Side-chain changes in a minibinder against a DUF86 domain-containing protein

The target was a DUF86 domain-containing protein from the Parcubacteria group.

Target sequence: MSFEKLFVLKKLNQLQDYIDELKDLLDKNSNKAILSNSGKMHIAERLLQLISDIMVDINQHFIKELNLKMVEDFQSTFYTLGDNNILQKKFAIKIAPVVGIRNRLVHRYEELDKKIFVEKLRDNYKDFYKYIKLINKYIKK

Starting binder sequence: MSEEEKEEERRREKVREILEDPDKRKAAIRFLKEQGFSPGTREEAEDSLLFWFTLNEGNPKAQKYFAEYIEEVIAEDQ

The two are predicted to dock like this:
């Protein structure tokens, strides 16, 4: 296994751990419990930021290692992986916005926005496990 | 009104225009479900689509994908 594959595998293990923490938070708390508790809301936001950062790190690693088209923003790293069949294109479009979600909503973090955020997170956190699966599948071949 | 408030109003107006057209509304709701939203009412669809456009502000590739998706779905239903 090359040094570059070991970097990816280490990042995937860290990613798994944070997703497991997010899943535990969601399993133990209703959406109302998270929305009514600023501490739990902050934990969910922090976990999402950590998950997003690791995914971008992995994306940027592939772009550099495979000499893919350089991009200026973190969301576009997902599109580049989709364009090169490392991720499915539809999946890349779906998951890319996660990278900026906290920063996009920080100034307009209304009760409705928080509700949609928590609902979307609960309904879609399994996409982060799918990301791990797709990356693992790619590096195995 | 601040520049941020003006931009939010423009996005809200754009979303309402999309959802006023029955063919575009149907396609947009299908798109939202594929993007991980679960709108059960027209009001929820408006809120979800506004949220999506806010997340993808400044991302012309995502917005082009949305526009092409809407046109493709409408063409398929014809």
């Amino acid at each position: 296994m090359s040094f570059e594959k070991l970097f990816v595998l280490k990042k995937l293990n860290q990613l798994q751990d944070y997703i497991d923490e997010l899943k535990d938070l969601l399993d133990k708390n209703s959406n109302k419990a998270i929305l009514s508790n600023s501490g739990k809301m902050h934990i969910a936001e922090r976990l999402l930021q950590l998950i997003s950062d690791i995914m971008v790190d992995i994306n940027q690693h592939f772009i550099k290692e495979l000499n893919l088209k350089m991009v200026e923003d973190f969301q576009s790293t997902f599109y580049t992986l989709g364009d090169n069949n490392i991720l499915q294109k539809k999946f890349a479009i779906k998951i890319a916005p996660v990278v900026g979600i906290r920063n996009r909503l920080v100034h307009r973090y209304e009760e409705l926005d928080k509700k949609i955020f928590v609902e979307k997170l609960r309904d879609n956190y399994k996409d982060f496990y799918k990301y791990i699966k797709l990356i693992n599948k790619y590096i195995k071949k | 009104m601040s520049e941020e408030e003006k931009e939010e109003e423009r996005r809200r107006e754009k979303v309402r225009e999309i959802l006023e057209d029955p063919d575009k509304r149907k396609a947009a709701i299908r798109f939202l479900k594929e993007q991980g939203f679960s709108p059960g009412t027209r009001e929820e669809a408006e809120d979800s689509l506004l949220f999506w456009f806010t997340l993808n502000e400044g991302n012309p590739k995502a917005q082009k994908y949305f526009a092409e998706y809407i046109e493709e779905v409408i063409a398929e239903d014809q």

All structures and outcomes here were predicted by computation, and none was tested in an experiment.

1. The binder changes L55F and K61M gave a mutant inferior by the score to the parent sequence, meaning the best design so far. L55, in helix 3, had rested against target P97, I101 and R104, while K61, in helix 4, lay on target Y79 and formed a salt bridge with D83. The mutant could not be placed reliably. Added bulk or lost charge may have been responsible.

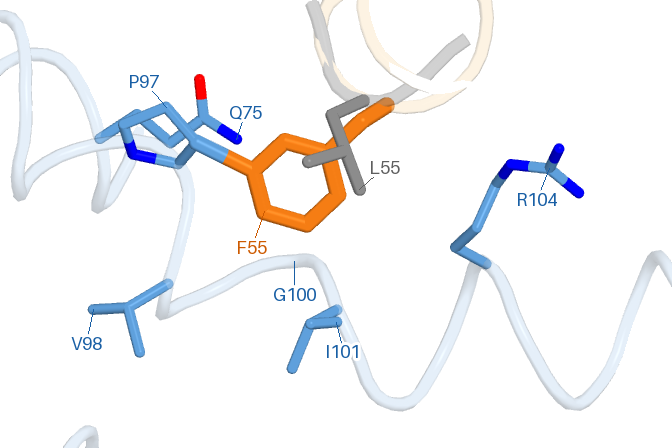
L55F near target P97, I101 and R104, with the old side chain gray, the new one orange and target residues blue. Only one of the repeated predictions is pictured each time, with dashes for its possible hydrogen bonds; some don't hold up in repeat predictions, and the text doesn't count them.

2. N56Y alone was far inferior by the score. The helix 3 asparagine had only grazed target Q75, Y79 and P97, yet with tyrosine the binder's placement became uncertain. A lightly contacting position may still lack room for an aromatic ring.

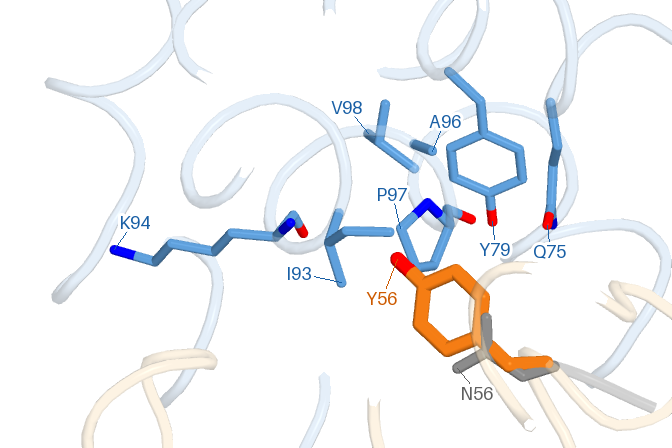
N56Y laid onto the parent's pose, near target Q75, Y79 and P97.

3. Combining N56I with E72K also proved far inferior by the score. Binder E72, in helix 4, had made no lasting target contact, and no dependable complex emerged. Suspicion fell on losing the small polar group near target Q75, although the charge reversal could not be excluded.

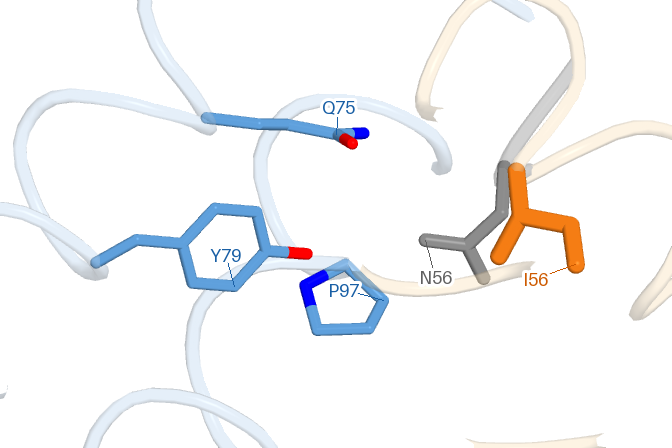
N56I beside target Q75, Y79 and P97.

4. The mutant carrying D47S and E57A was inferior by the score. Binder D47, in helix 3, had leaned on target L112, whereas loop residue E57 had no regular partner on the target. Both changes removed a negative charge, but without a trustworthy pose the contacts offered no explanation.

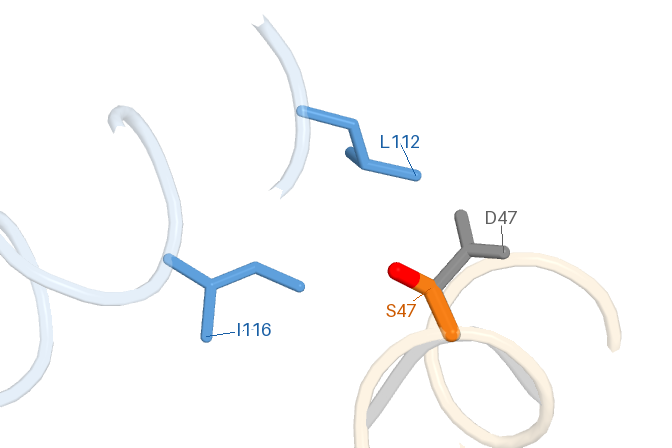
D47S laid onto the parent's pose, near target L112 and I116.

5. By the score, F51R was far inferior to the parent sequence. The helix 3 phenylalanine had nestled among target I101, L105, D113 and I116, and the mutant found no convincing position. Burying a charge in this mostly hydrophobic patch was probably costly, even with an aspartate nearby.

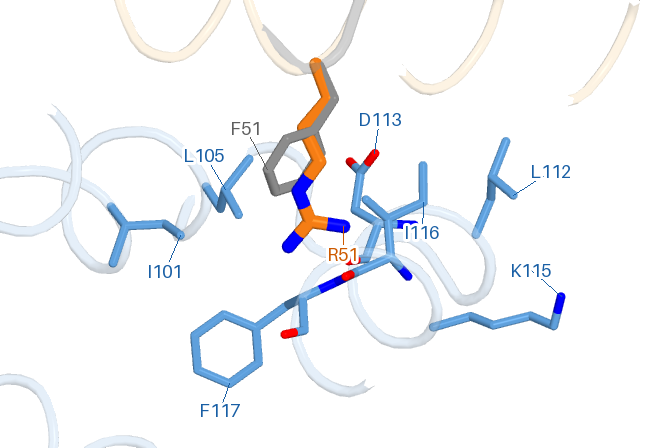
F51R laid onto the parent's pose, among target I101, L105, D113 and I116.

6. L55A was far superior by the score and became the parent sequence. Where leucine had pressed on target P97, I101 and R104, alanine merely brushed Q75, P97, G100 and I101. Binder F51 left target D113 and took over the contact with L112 from binder D47, while binder N59 lost its hydrogen bond to target Q75. Leucine had probably been too bulky for helix 3 to settle comfortably against the target.

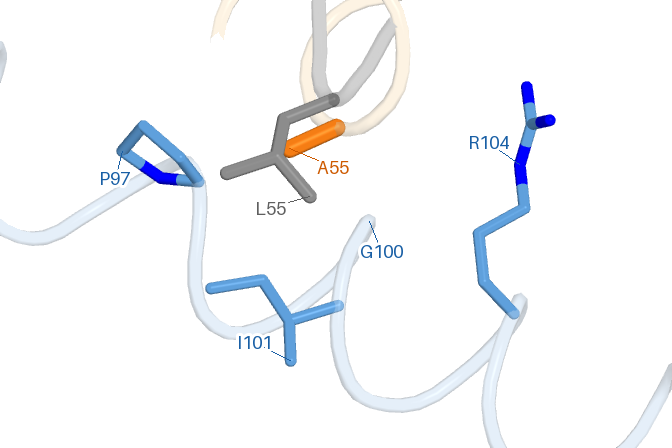
L55A facing target P97, G100, I101 and R104.

7. Together, Q35M and K61Y were superior by the score, and both were kept. In helix 2, M35 retained the backbone hydrogen bond to target K120 and added packing against I93 and K94. Binder Y61 stayed on target Y79, replaced the salt bridge to D83 with a hydrogen bond, and reached I93. Covering that isoleucine with nonpolar surface plausibly helped. However, the pose also shifted and binder E8 gained a salt bridge to target R108, so the credit could not be assigned.

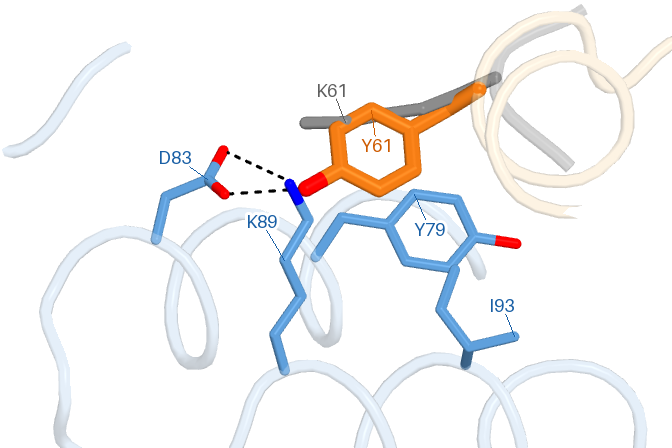
K61Y with target Y79, D83, K89 and I93.

8. N56T with N59H yielded a mutant superior by the score, which became the parent sequence. T56 remained against target P97 and gained a backbone hydrogen bond to Q75. In the binder's loop, N59 had hydrogen-bonded to target Q75 and Y79; histidine lay against both and bonded to D73 and S76 instead. Binder T54 also met target R104, while the contacts of binder E8 and L50 with target R108 disappeared. The new polar network seemed to outweigh those losses, though neither change was tested alone.

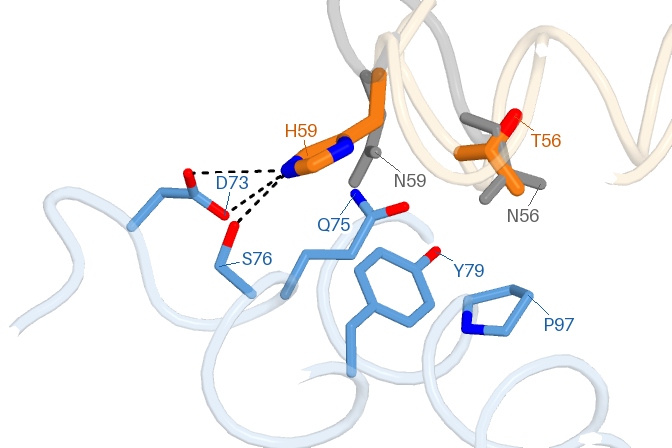
N59H and N56T with target D73, Q75, S76, Y79 and P97.

9. The pair D47E and Y65W was far inferior by the score. E47 stayed on target L112 and gained a salt bridge to R104, but also approached the acidic E110 and D113. In helix 4, W65 kept target I93 and traded K89 for K90, and binder Y61 lost target K89 too. Charge repulsion or the larger ring may have cost more than the salt bridge returned.

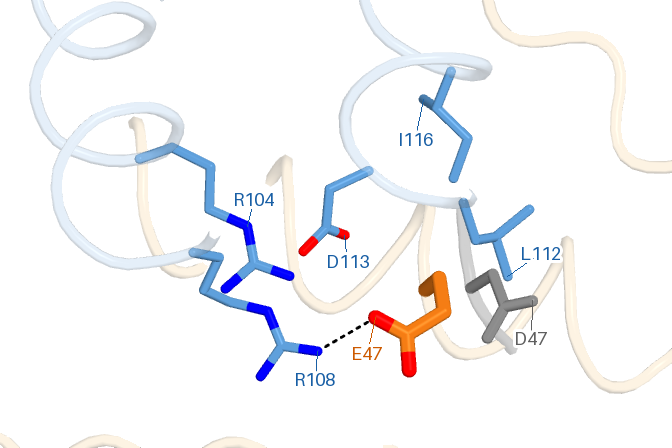
D47E near target R104, L112 and D113.

10. S38T and Y65F made a mutant far inferior by the score. Binder loop position 38 only skimmed target D123 with either residue. F65 held on to target I93 but lost K89, and binder H59 lost its hydrogen bond to target S76. This suggested a role for the tyrosine hydroxyl, although threonine could also have disturbed its loop.

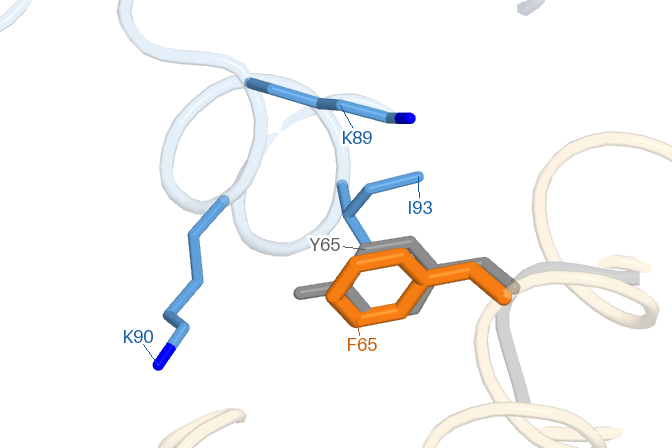
Y65F beside target K89, K90 and I93.

11. With D47A and E57G, the mutant was about level by the score, and the parent sequence was retained. Alanine touched target L112 as aspartate had. Binder E57 had by now come to lie on target G100 and hydrogen-bond to N103, and glycine gave up both contacts. Neither acidic side chain appeared essential, unless opposing effects cancelled.

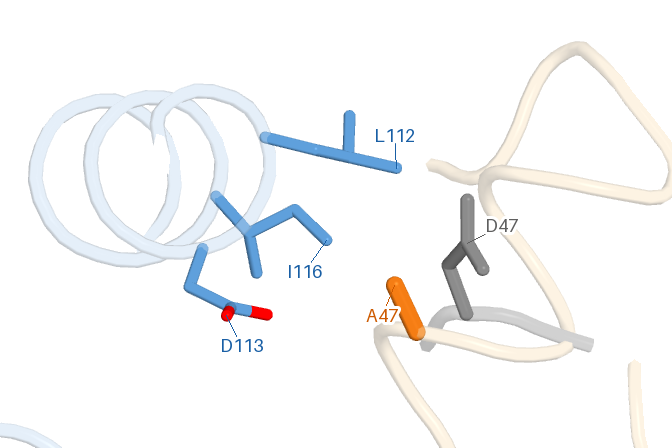
D47A near target L112, D113 and I116.

12. The single change F37Y was far inferior by the score. Either ring at this loop position lay against target I116 and K120, so local contacts did not explain the drop. Farther away, binder A55 lost target I101, binder H59 lost its bond to target S76, and the backbone bond to target Q75 moved from binder T56 to A55. Accommodating the hydroxyl may have unsettled the wider interface.

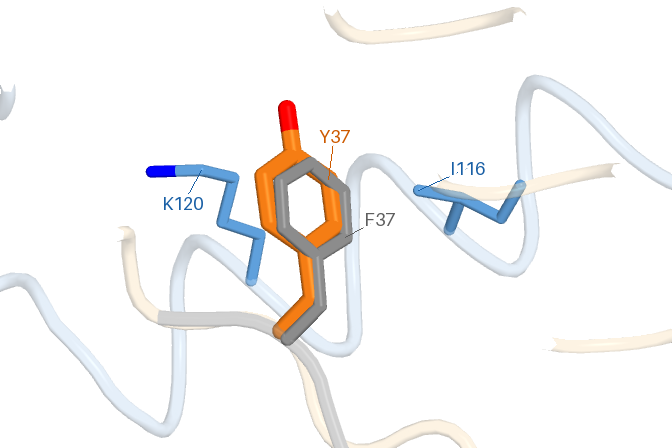
F37Y against target I116 and K120.

13. E34A plus A55V came out roughly equal by the score and was not carried forward. In helix 2, A34 gave up the salt bridge to target K90. V55 extended alanine's packing on target I101 to P97 and G100. Valine thus seemed tolerable, although a gain there might have masked the cost of the missing salt bridge.

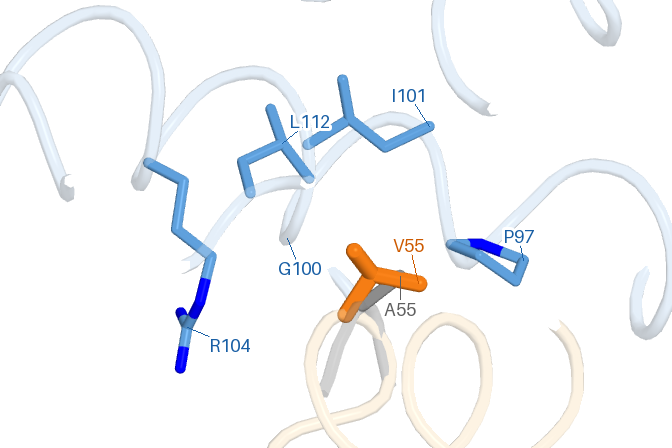
A55V facing target P97, G100 and I101.

14. M35Q, a reversion, combined with W52V was far inferior by the score. M35 had covered target I93 and K94, while binder W52, in helix 3, had scarcely reached target P97. The mutant had no reliable docking arrangement. Since glutamine had served in earlier parents, losing a tryptophan that perhaps supported the binder's own fold was a plausible but unproven cause.

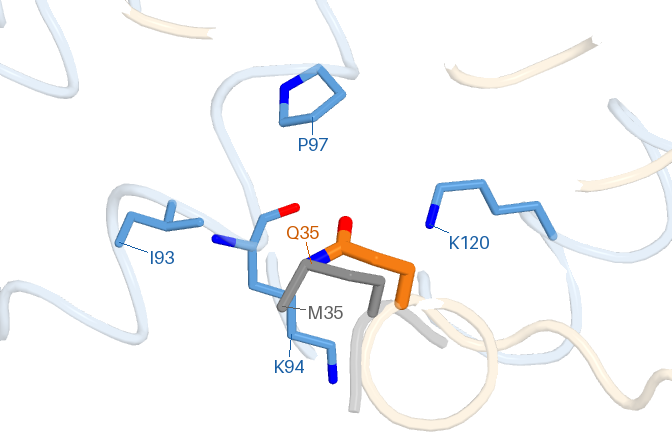
M35Q near target I93, K94 and K120.

15. F37G was inferior by the score. Without the ring, this position left target I116 and made only glancing contact with K120, and binder M35 lost its backbone hydrogen bond to that lysine. A new salt bridge from binder E4 to target R108 apparently did not compensate. Phenylalanine probably both supplied packing and steadied the loop.

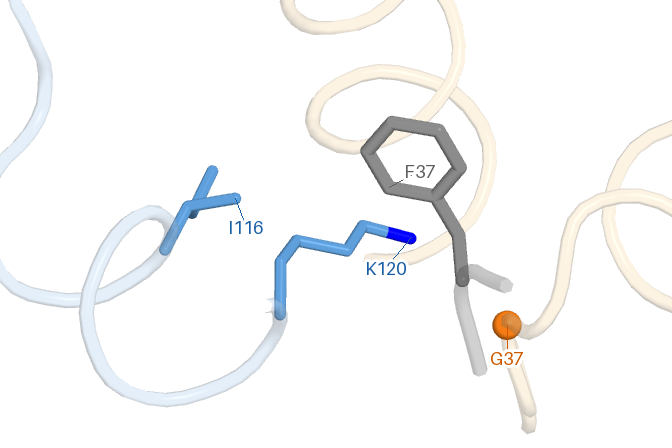
F37G beside target I116 and K120.

16. F51I left the mutant far inferior by the score. Isoleucine kept target I101 and I116 but exchanged F117 and K120 for R104 and D113. Hydrogen bonds from binder T56 and H59 to target Q75 and S76, respectively, also vanished. Taken with F51R, this suggested that the site needed the shape and reach of the ring as well as its hydrophobicity.

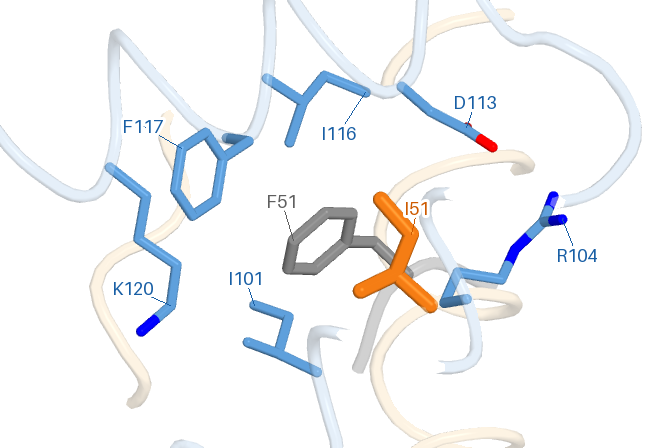
F51I among target I101, R104, D113, I116, F117 and K120.

The best design overall was mutant 8, which carried Q35M, L55A, N56T, N59H and K61Y. It was far superior to the start by the score, and its interface was predicted with confidence.

Final binder sequence: MSEEEKEEERRREKVREILEDPDKRKAAIRFLKEMGFSPGTREEAEDSLLFWFTATEGHPYAQKYFAEYIEEVIAEDQ

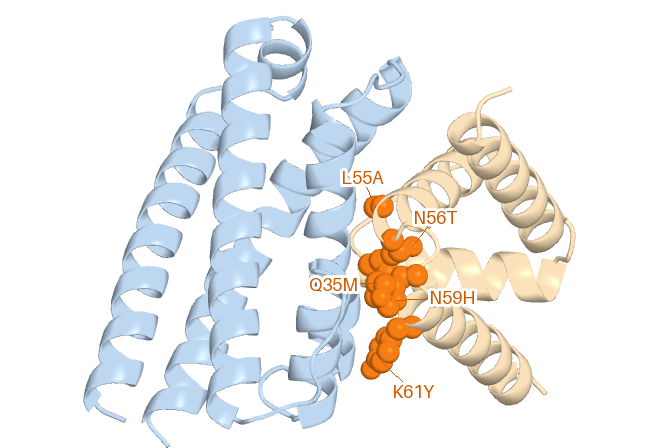
The whole final complex, with the target pale blue, the binder pale orange and side chains that differ from the start as orange spheres.

The predictions favored phenylalanine at binder position 51, against target I101, I116, F117 and K120, and at position 37, against target I116 and K120. They also favored a small residue at binder position 55, opposite target I101, where alanine gave the only gain traced to a single change. With support from paired changes only, they preferred binder M35, Y61 and Y65 around target I93, offering nonpolar surface and a hydrogen bond from Y61 to target D83. On the same footing, they preferred the compact, polar T56 and the hydrogen-bonding ring of H59 along target D73, Q75 and S76.

The choices to avoid in the binder, by these predictions, were arginine or isoleucine at 51, tyrosine or glycine at 37, leucine-sized bulk at 55, and a large ring at 56. Less certainly, the predictions argued against replacing binder W52 or Y65, or lengthening the acid at binder position 47 toward target E110 and D113.